# Side-chain swaps in an antibody Fv against a CUT domain-containing protein

The target is a CUT domain-containing protein from Protostomia, possibly just one domain of it: GHSAENDYMAPNNVNKNVENNQELDTFEITTKVKEVLQFHNLGQKLFGEAVLGLSQGSVSELLSKPKPWHMLSLKGREPFLKMHLWLLDPLSISRLK

The starting Fv, numbered sequentially along each chain: VH: QVQLVQSGAEVKKPGSSVKVSCKASGGSISDYVISWVRQAPGQGLEWMGWIVLIENLANYAQKFQGRVIITADESSNTAYMELNSLKSEDTAVYYCAKDKIRINGLIRYVGSGLLDIWGQGTMVTVSS VL: DIVLTQTPLSLPVSLGDQASISCRSSQSVVDDEGNTYLHWYLQKPGQSPKLLIYKVSNRFSGVPDRFSGSGSGTDFTLKISRVEAEDLGVYFCSQLGSGARITFGAGTKLELK

This is the structural model for those sequences.
């Protein structure tokens, strides 16, 4: 439209991030996290504090009763994005140990 | 043999956006991690982010968080990098490069950061 | 993020010389199986980078045995036993780091004296 000359005069730093362009299976993510923690004999408390910045009670509830992605706010999606990245990072286990 | 072919050079004005494409052949983009790496004239390599299509996830370097969007389209076997709010400092050659997804039973990994196949590069020039 | 420091930034050589390039990381990163994700690339003039060495010491397919990688912890070295003309260019180390993010060293230009 009319905006070629206006682009660099206006604040056009609209944040777009990965959670706006993706849908994640929160049940699959939490299931995999629990399985990986059990396999490596790591507790949910350590995981929650180190990876998510959450208390033991909060991380236990999140892992046992995850809401579907579509029902989550942007803030509510953050722990699942962190968990998804944690699962994909080959250094994740060594950092918790 | 896998190949990555990128879209042609672009000249852009400050404040605008650019979207570079990276088409894979000889394999499915769903089997890869596609990273984007840029190189300003006379400078080194700077990782911008990656996408893992099968996991529907993109990850970005802190510096580019909020300005870059990395996507992929399985039907066209093509990955894309869009950089918004362009500045003269964004003048660079932009490369796509592939790593493989490693699978260990229940876990998929983004690989080891091992970029074994690179596109030819796309020059983006930002000038008034 | 991990910072990779390469030295030297410029390495003038004669053909046939041995060359040695250092890469030092700000943090040691090793997975639970003992792998260190430190890699080396060569970028010849006008070309895309090409993988040479992966996971410290493994030569990529087609890379001559005059290239060798070594190191542990935070200190890594790429050696070329006898430099040939085709080896000239810029060498980059890279490492997979925190949050599965990649970083590169600043590069070392291998050039004729």
């Amino acid at each position: 439209g009319h905006s070629a000359e206006n682009d660099y005069m206006a604040p056009n730093n609209v944040n777009k991030n990965v959670e706006n362009n993706q849908e994640l299976d929160t049940f699959e993510i939490t299931t995999k996290v629990k399985e990986v923690l059990q396999f490596h004999n790591l507790g949910q408390k350590l995981f929650g504090e180190a990876v998510l910045g959450l208390s033991q009670g909060s991380v236990s509830e999140l892992l046992s009763k995850p809401k579907p992605w579509h029902m989550l706010s942007l803030k509510g999606r953050e722990p699942f994005l962190k968990m998804h990245l944690w699962l994909l990072d080959p250094l994740s286990i060594s950092r918790l140990k | 043999q896998v190949q990555l072919v990128q879209s042609g050079a672009e000249v852009k004005k400050p404040g605008s956006s650019v979207k570079v494409s990276c088409k894979a052949s000889g394999g499915s983009i769903s089997d890869y991690v596609i990273s984007w790496v840029r190189q300003a004239p006379g400078q080194g390599l700077e990782w911008m982010g990656w996408i893992v299509l099968i996991e529907n996830l993109a990850n970005y370097a802190q510096k580019f968080q909020g300005r870059v969007i990395i996507t992929a389209d399985e039907s066209s076997n093509t990955a894309y990098m869009e950089l918004n709010s362009l500045k003269s400092e964004d003048t660079a050659v932009y490369y796509c490069a592939k790593d493989k997804i490693r699978i260990n039973g229940l876990i998929r990994y983004v690989g080891s950061g091992l970029l074994d196949i690179w596109g030819q590069g796309t020059m983006v020039t930002v000038s008034s | 993020d991990i910072v990779l420091t390469q030295t030297p930034l410029s390495l003038p050589v004669s053909l046939g010389d041995q060359a040695s390039i250092s890469c030092r990381s700000s943090q040691s990163v090793v997975d639970d199986e003992g792998n260190t994700y430190l890699h080396w690339y060569l970028q010849k003039p006008g070309q895309s980078p090409k993988l040479l060495i992966y996971k410290v010491s493994n030569r990529f397919s087609g890379v001559p045995d005059r290239f060798s990688g070594s190191g542990s912890g935070t200190d890594f070295t790429l050696k070329i036993s006898r430099v040939e003309a085709e080896d000239l260019g810029v060498y980059f180390c890279s490492q997979l780091g925190s949050g599965a993010r990649i970083t590169f060293g600043a590069g070392t230009k291998l050039e004729l004296k």

All structures and binding effects here are computational predictions, not experimental measurements.

## 1. VL D32E and T36A

In the starting design, our first reference, VL Asp32 rests against target Ile93, while VL Thr36 has no steady contact. With both swaps applied, binding should stay about the same.

The pose shifts, and the longer Glu32 reaches target His40 as well as Ile93. VH Leu106 picks up target Phe39, but VL Tyr37 loses target Leu91. These gains and losses may cancel, and the reference stays.

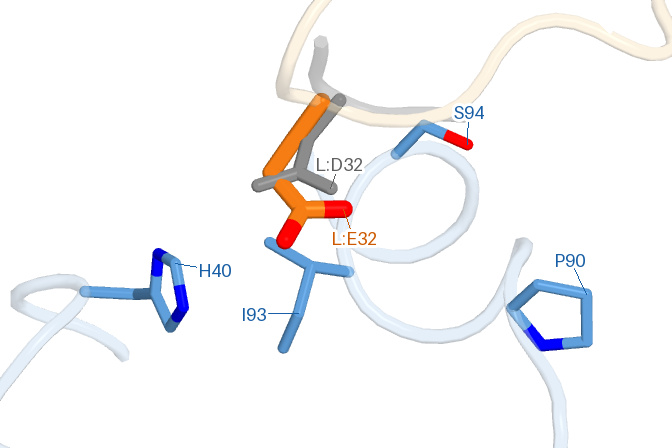
VL D32E near target His40, Pro90, Ile93 and Ser94, with the old side chain gray, the new one orange and the target blue. Only one of the repeated predictions is pictured each time, with dashes for its possible hydrogen bonds; only those that persist from model to model count as bonds in the text.

## 2. VH N56I

VH Asn56 lies against target Gln22, with a hydrogen bond involving the backbone. In the N56I variant, the predicted interaction is weaker.

No reliable pose emerges, so the new contacts are unknown. A branched hydrophobic side chain may suit this polar target loop less well than a small amide.

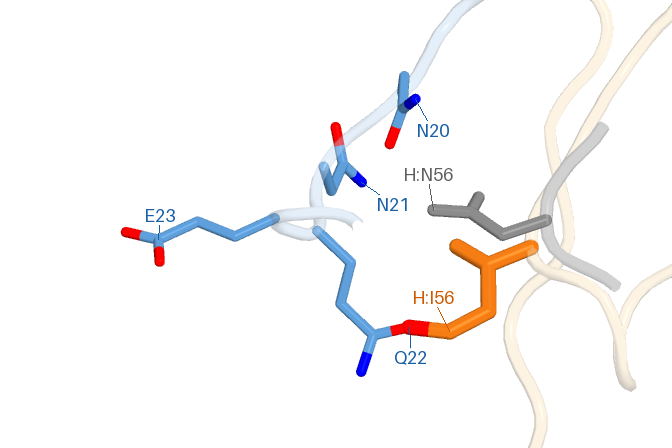
VH N56I beside target Asn20, Asn21, Gln22 and Glu23.

## 3. VL D31S and L96H

VL Asp31 only grazes target Pro90, Leu91 and Ser94, while VL Leu96 packs against Pro90. The pair greatly weakens predicted binding.

The complex cannot be modelled with confidence. Polar histidine may be a poor partner for the proline ring, but losing the aspartate could matter too.

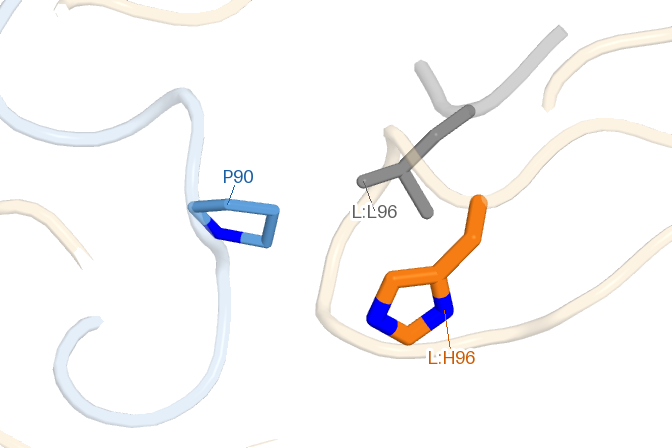
VL L96H next to target Pro90.

## 4. VL G99Y

VL Gly99 hydrogen-bonds to target Asp89 through its backbone. With G99Y in place, the binder is predicted to roughly match the reference.

Tyr99 keeps that bond and adds packing on target Leu85 in a shifted pose. There appears to be room for a ring, but it brings no clear benefit and is not kept.

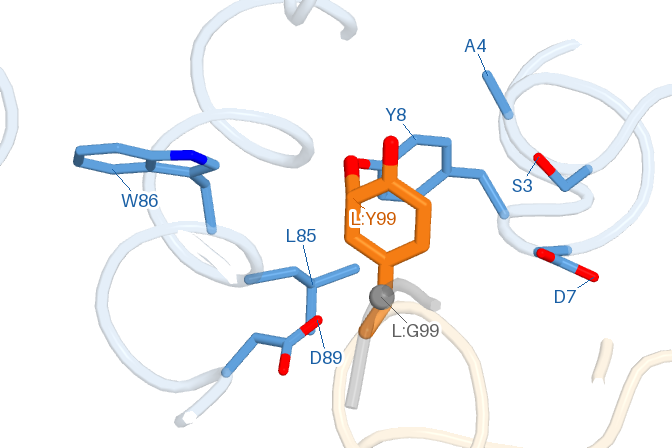
VL G99Y among target Asp7, Tyr8, Leu85, Trp86 and Asp89.

## 5. VH L106I and VL G99T

VH Leu106 leans on target Glu35, and VL Gly99 makes its backbone bond to target Asp89. The predicted change in binding is a large decrease.

There is no trustworthy pose to inspect. Since tyrosine fits at VL 99, size alone is an unlikely cause. Both new residues branch at the beta carbon, which could strain either loop.

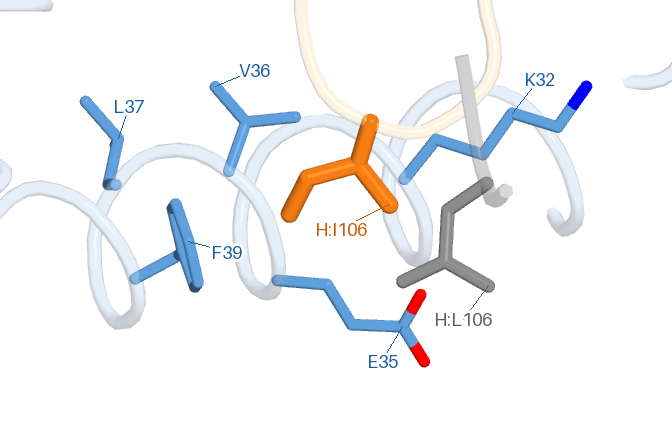
VH L106I overlaid on the reference pose, near target Lys32, Glu35, Val36 and Phe39.

## 6. VH Y109R

VH Tyr109, in CDR-H3, packs against target Pro90. Once it becomes arginine, binding should strengthen greatly.

Arg109 still touches Pro90, adds target Leu88, and hydrogen-bonds to target Ser92 and the backbone of Leu87 and Asp89. The pose shifts, bringing VH Ile107 onto target Lys32 and costing VL Ala100 its backbone bond to Asp89.

This spot is where a target helix ends in a short loop, and such ends typically expose carbonyl oxygens. Arginine probably suits it because its tip can donate several hydrogen bonds while its stem supplies packing. This design becomes the reference.

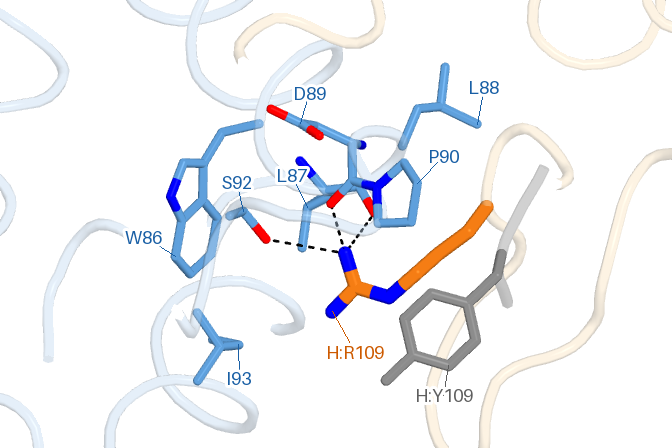
VH Y109R with target Leu87, Leu88, Asp89, Pro90 and Ser92.

## 7. VH N56K and VL A100S

In the new reference, VH Asn56 touches target Gln22 and VL Ala100 touches target Asp89. This variant's modelled interaction is far weaker.

Its pose is too uncertain to read. Together with N56I, the result suggests that VH 56 prefers asparagine, although A100S may share the responsibility.

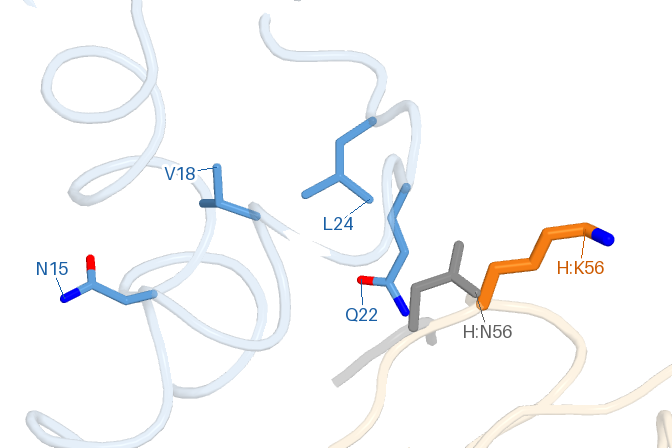
VH N56K near target Asn15, Val18, Gln22 and Leu24.

## 8. VH I107L and VL D31E

VH Ile107 packs against target Lys32 and Leu87, and VL Asp31 skims target Pro90, Leu91 and Ser94. These swaps sharply weaken predicted binding.

Leu107 only brushes target Lys32 and Glu35, and Glu31 only brushes Pro90. As the pose moves, VH Leu106 gains target Trp86, Leu87 and Ser92. However, VH Trp50 loses target Leu85, and VH Glu55 loses target His84 and Leu88. Even conservative swaps can apparently loosen the grip on this helix, though neither is tested alone.

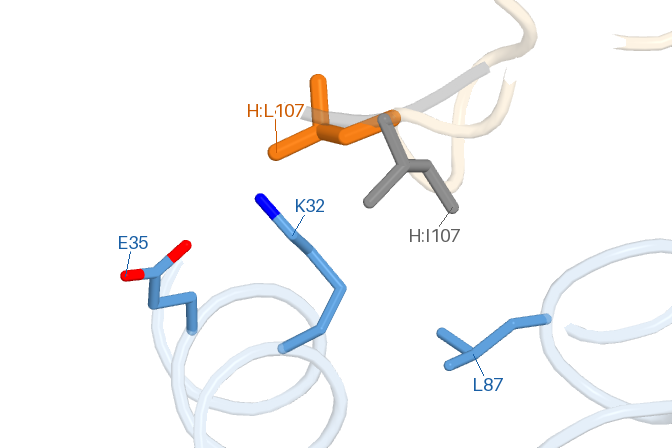
VH I107L with target Lys32, Glu35 and Leu87.

## 9. VH N104G

VH Asn104 sits in CDR-H3 without any steady target contact. With glycine there, the binder is predicted to fall far short of the reference.

Gly104 makes no steady contact either, but the pose shifts and VH Arg109 loses its hydrogen bonds to target Leu87, Asp89 and Ser92. Glycine's flexibility may unsettle the loop that positions the arginine.

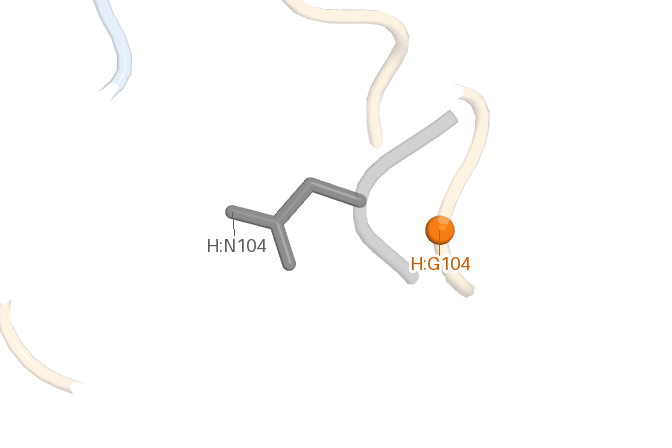
VH N104G, with no target residue close enough to show.

## 10. VH W50F and R109V

VH Trp50 packs on target Leu85, and VH Arg109 ties into the target's Leu87 to Ser92 stretch. The computed effect is a decrease in binding.

In the altered pose, Phe50 merely grazes target Leu88 and Val109 has no steady contact. VH Glu55 loses its packing on Leu88, and VH Val110 loses its backbone bond to it. Both smaller side chains probably lack the reach, and valine has no side-chain hydrogen-bond donor.

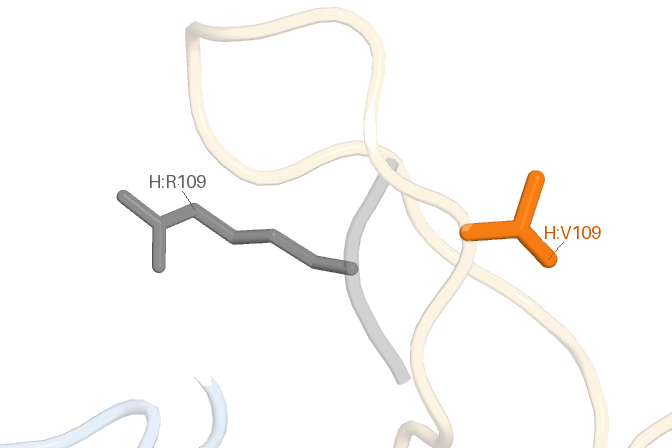
VH R109V with the old binder overlaid on the new pose and no target residue close enough to show.

## 11. VL S98D

VL Ser98 touches target Asp7 and Arg95 and hydrogen-bonds to the latter. When S98D is applied, binding should weaken.

Asp98 forms a salt bridge with Arg95, and VL Ala100 regains its backbone bond to target Asp89. But VH Arg109 loses its bond to target Ser92, and VL Val29 loses target Leu91. Those losses, perhaps with repulsion from Asp7 and Asp89, seem to outweigh the salt bridge.

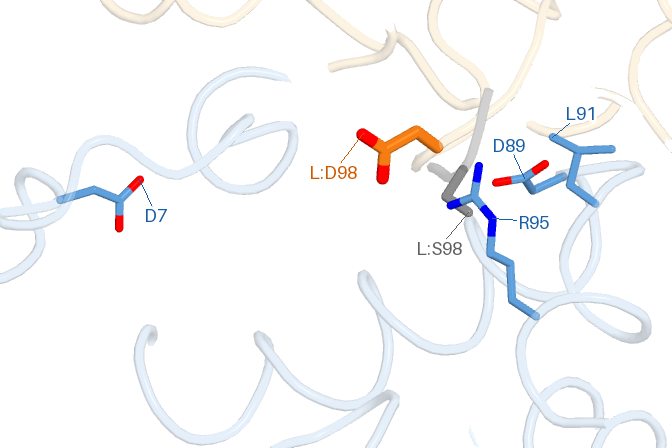
VL S98D among target Asp7, Asp89, Leu91 and Arg95.

## 12. VL A100P

VL Ala100 rests against target Asp89. The A100P variant has a much weaker predicted interaction.

Pro100 keeps that contact, but the pose shifts and VH Leu57 comes off target Leu88. Proline's rigid backbone may reshape CDR-L3, though the contacts alone do not explain so large a drop.

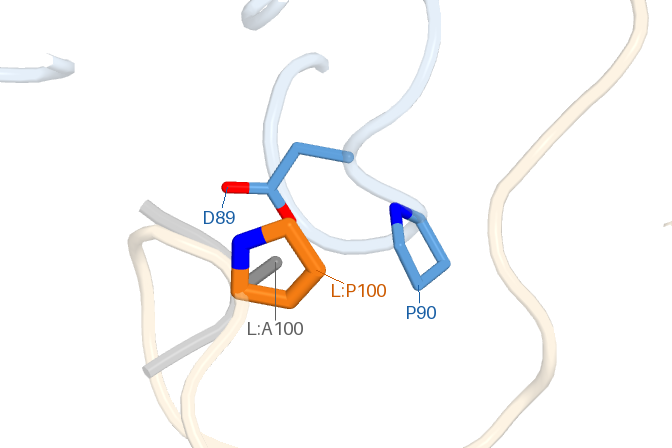
VL A100P beside target Asp89 and Pro90.

## 13. VL L96Y and S98N

VL Leu96 packs on target Pro90, while VL Ser98 contacts target Asp7 and Arg95. Together, the swaps weaken predicted binding.

Tyr96 stays on Pro90. Asn98 still hydrogen-bonds to Arg95 and adds a backbone-mediated bond to target Asp89, but no longer packs on Asp7. Across the interface, VH Glu55 loses target His84 and Leu88, and VH Leu57 also loses Leu88. The added bulk may tip the Fv away from that helix.

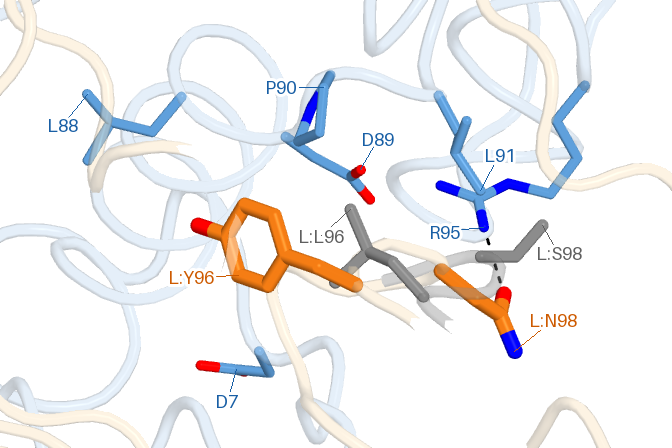
VL L96Y and S98N with target Asp7, Asp89, Pro90, Leu91 and Arg95.

## 14. VL S98H and R101F

VL Ser98 sits against target Asp7 and Arg95, and VL Arg101 lightly touches target Asp7 and Met9. With both swaps in place, the binder is expected to do far worse than the reference.

The model finds no dependable pose. Histidine may crowd the serine's site, and phenylalanine removes a positive charge near Asp7. Either could contribute.

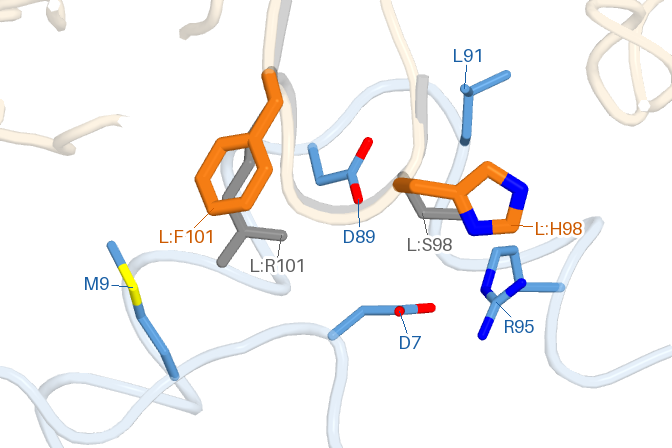
VL S98H and R101F overlaid on the reference pose, near target Asp7, Met9, Asp89 and Arg95.

## 15. VH R109F and VL S98A

VH Arg109 hydrogen-bonds to target Leu87, Asp89 and Ser92, as VL Ser98 does to target Arg95. The prediction is a large loss of binding.

Phe109 packs on target Leu88, Asp89 and Pro90, while Ala98 only skims Asp89, Leu91 and Arg95. The pose shifts, and VL Val29 loses Leu91. Both swaps remove hydrogen-bonding groups, and packing seems unable to replace them.

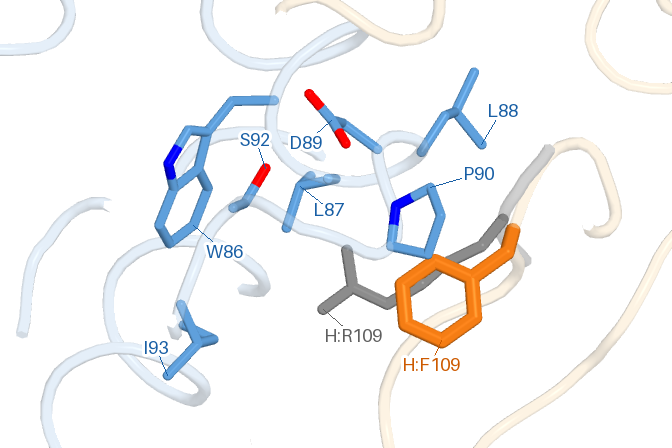
VH R109F with target Leu87, Leu88, Asp89, Pro90 and Ser92.

## 16. VL D32L

VL Asp32 lies against target Ile93. With leucine in its place, binding should weaken sharply.

Leu32 touches target Ile93 and Ser94, but the pose moves and VL Val29 again loses target Leu91. Since glutamate is tolerated in design 1, this position may favor an acid despite its hydrophobic neighbor, possibly because target His40 and Lys97 are nearby.

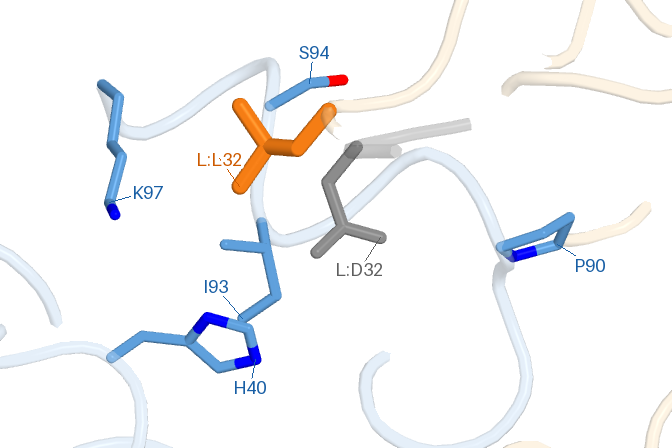
VL D32L near target His40, Ile93, Ser94 and Lys97.

## 17. VH L114A and L115F

VH Leu114 and Leu115, near the base of CDR-H3, have no steady target contacts. In this variant, the predicted interaction is stronger.

Neither new residue makes a steady contact, so direct contacts cannot explain the gain. The pair may support the loop better or adjust how VH meets VL. Both swaps are carried forward, with their separate effects unknown.

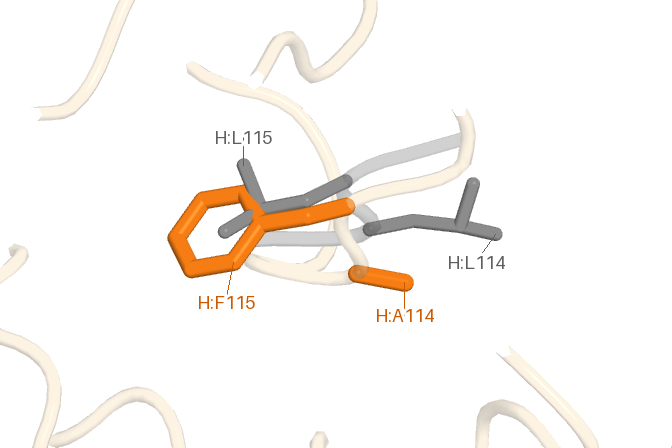
VH L114A and L115F, with no target residue close enough to show.

## What this target wants from a binder

Design 17 is the best overall, combining VH Y109R, L114A and L115F. It has a confidently modelled interface and is predicted to bind far better than the start.

Its sequence: VH: QVQLVQSGAEVKKPGSSVKVSCKASGGSISDYVISWVRQAPGQGLEWMGWIVLIENLANYAQKFQGRVIITADESSNTAYMELNSLKSEDTAVYYCAKDKIRINGLIRRVGSGAFDIWGQGTMVTVSS VL: DIVLTQTPLSLPVSLGDQASISCRSSQSVVDDEGNTYLHWYLQKPGQSPKLLIYKVSNRFSGVPDRFSGSGSGTDFTLKISRVEAEDLGVYFCSQLGSGARITFGAGTKLELK

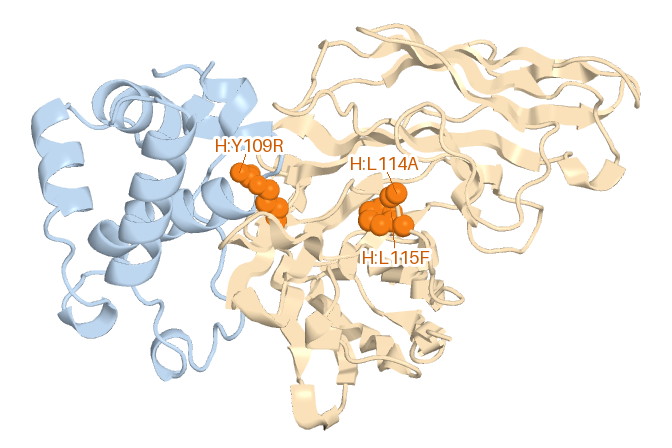
The final complex, with the target pale blue, the binder pale orange and side chains that differ from the start as orange spheres.

The predictions favor gripping the target from His84 to Arg95 with both chains. At the center, they favor arginine at VH 109, packing on target Leu88 and Pro90 and hydrogen-bonding to Ser92 and the Asp89 backbone. Backbone bonds from VH Val110 to Leu88, VL Gly99 to Asp89 and VL Val30 to Ser94 surround it.

Hydrophobic side chains cover the target's nonpolar patches. VH Trp50 and Leu57 meet Leu85, and VH Ile107 meets Val36 and Leu87. VL Tyr37 and Leu96 cover Pro90 and Leu91, with VL Val29 also on Leu91.

At the edges, the predictions favor polar residues: asparagine at VH 56 by target Gln22, an acid at VL 32 and a small serine at VL 98. In the final model, VH Glu55 also hydrogen-bonds to target His84, and VL Arg101 forms a salt bridge with target Asp7.

They disfavor glycine at VH 104, proline at VL 100, hydrophobic replacements at VH 56 or VL 32, and new local contacts gained at the expense of those on target Leu88 or Leu91. Residues that never touch the target deserve attention too, since swaps in the non-contacting parts of CDR-H3 move predicted binding in both directions.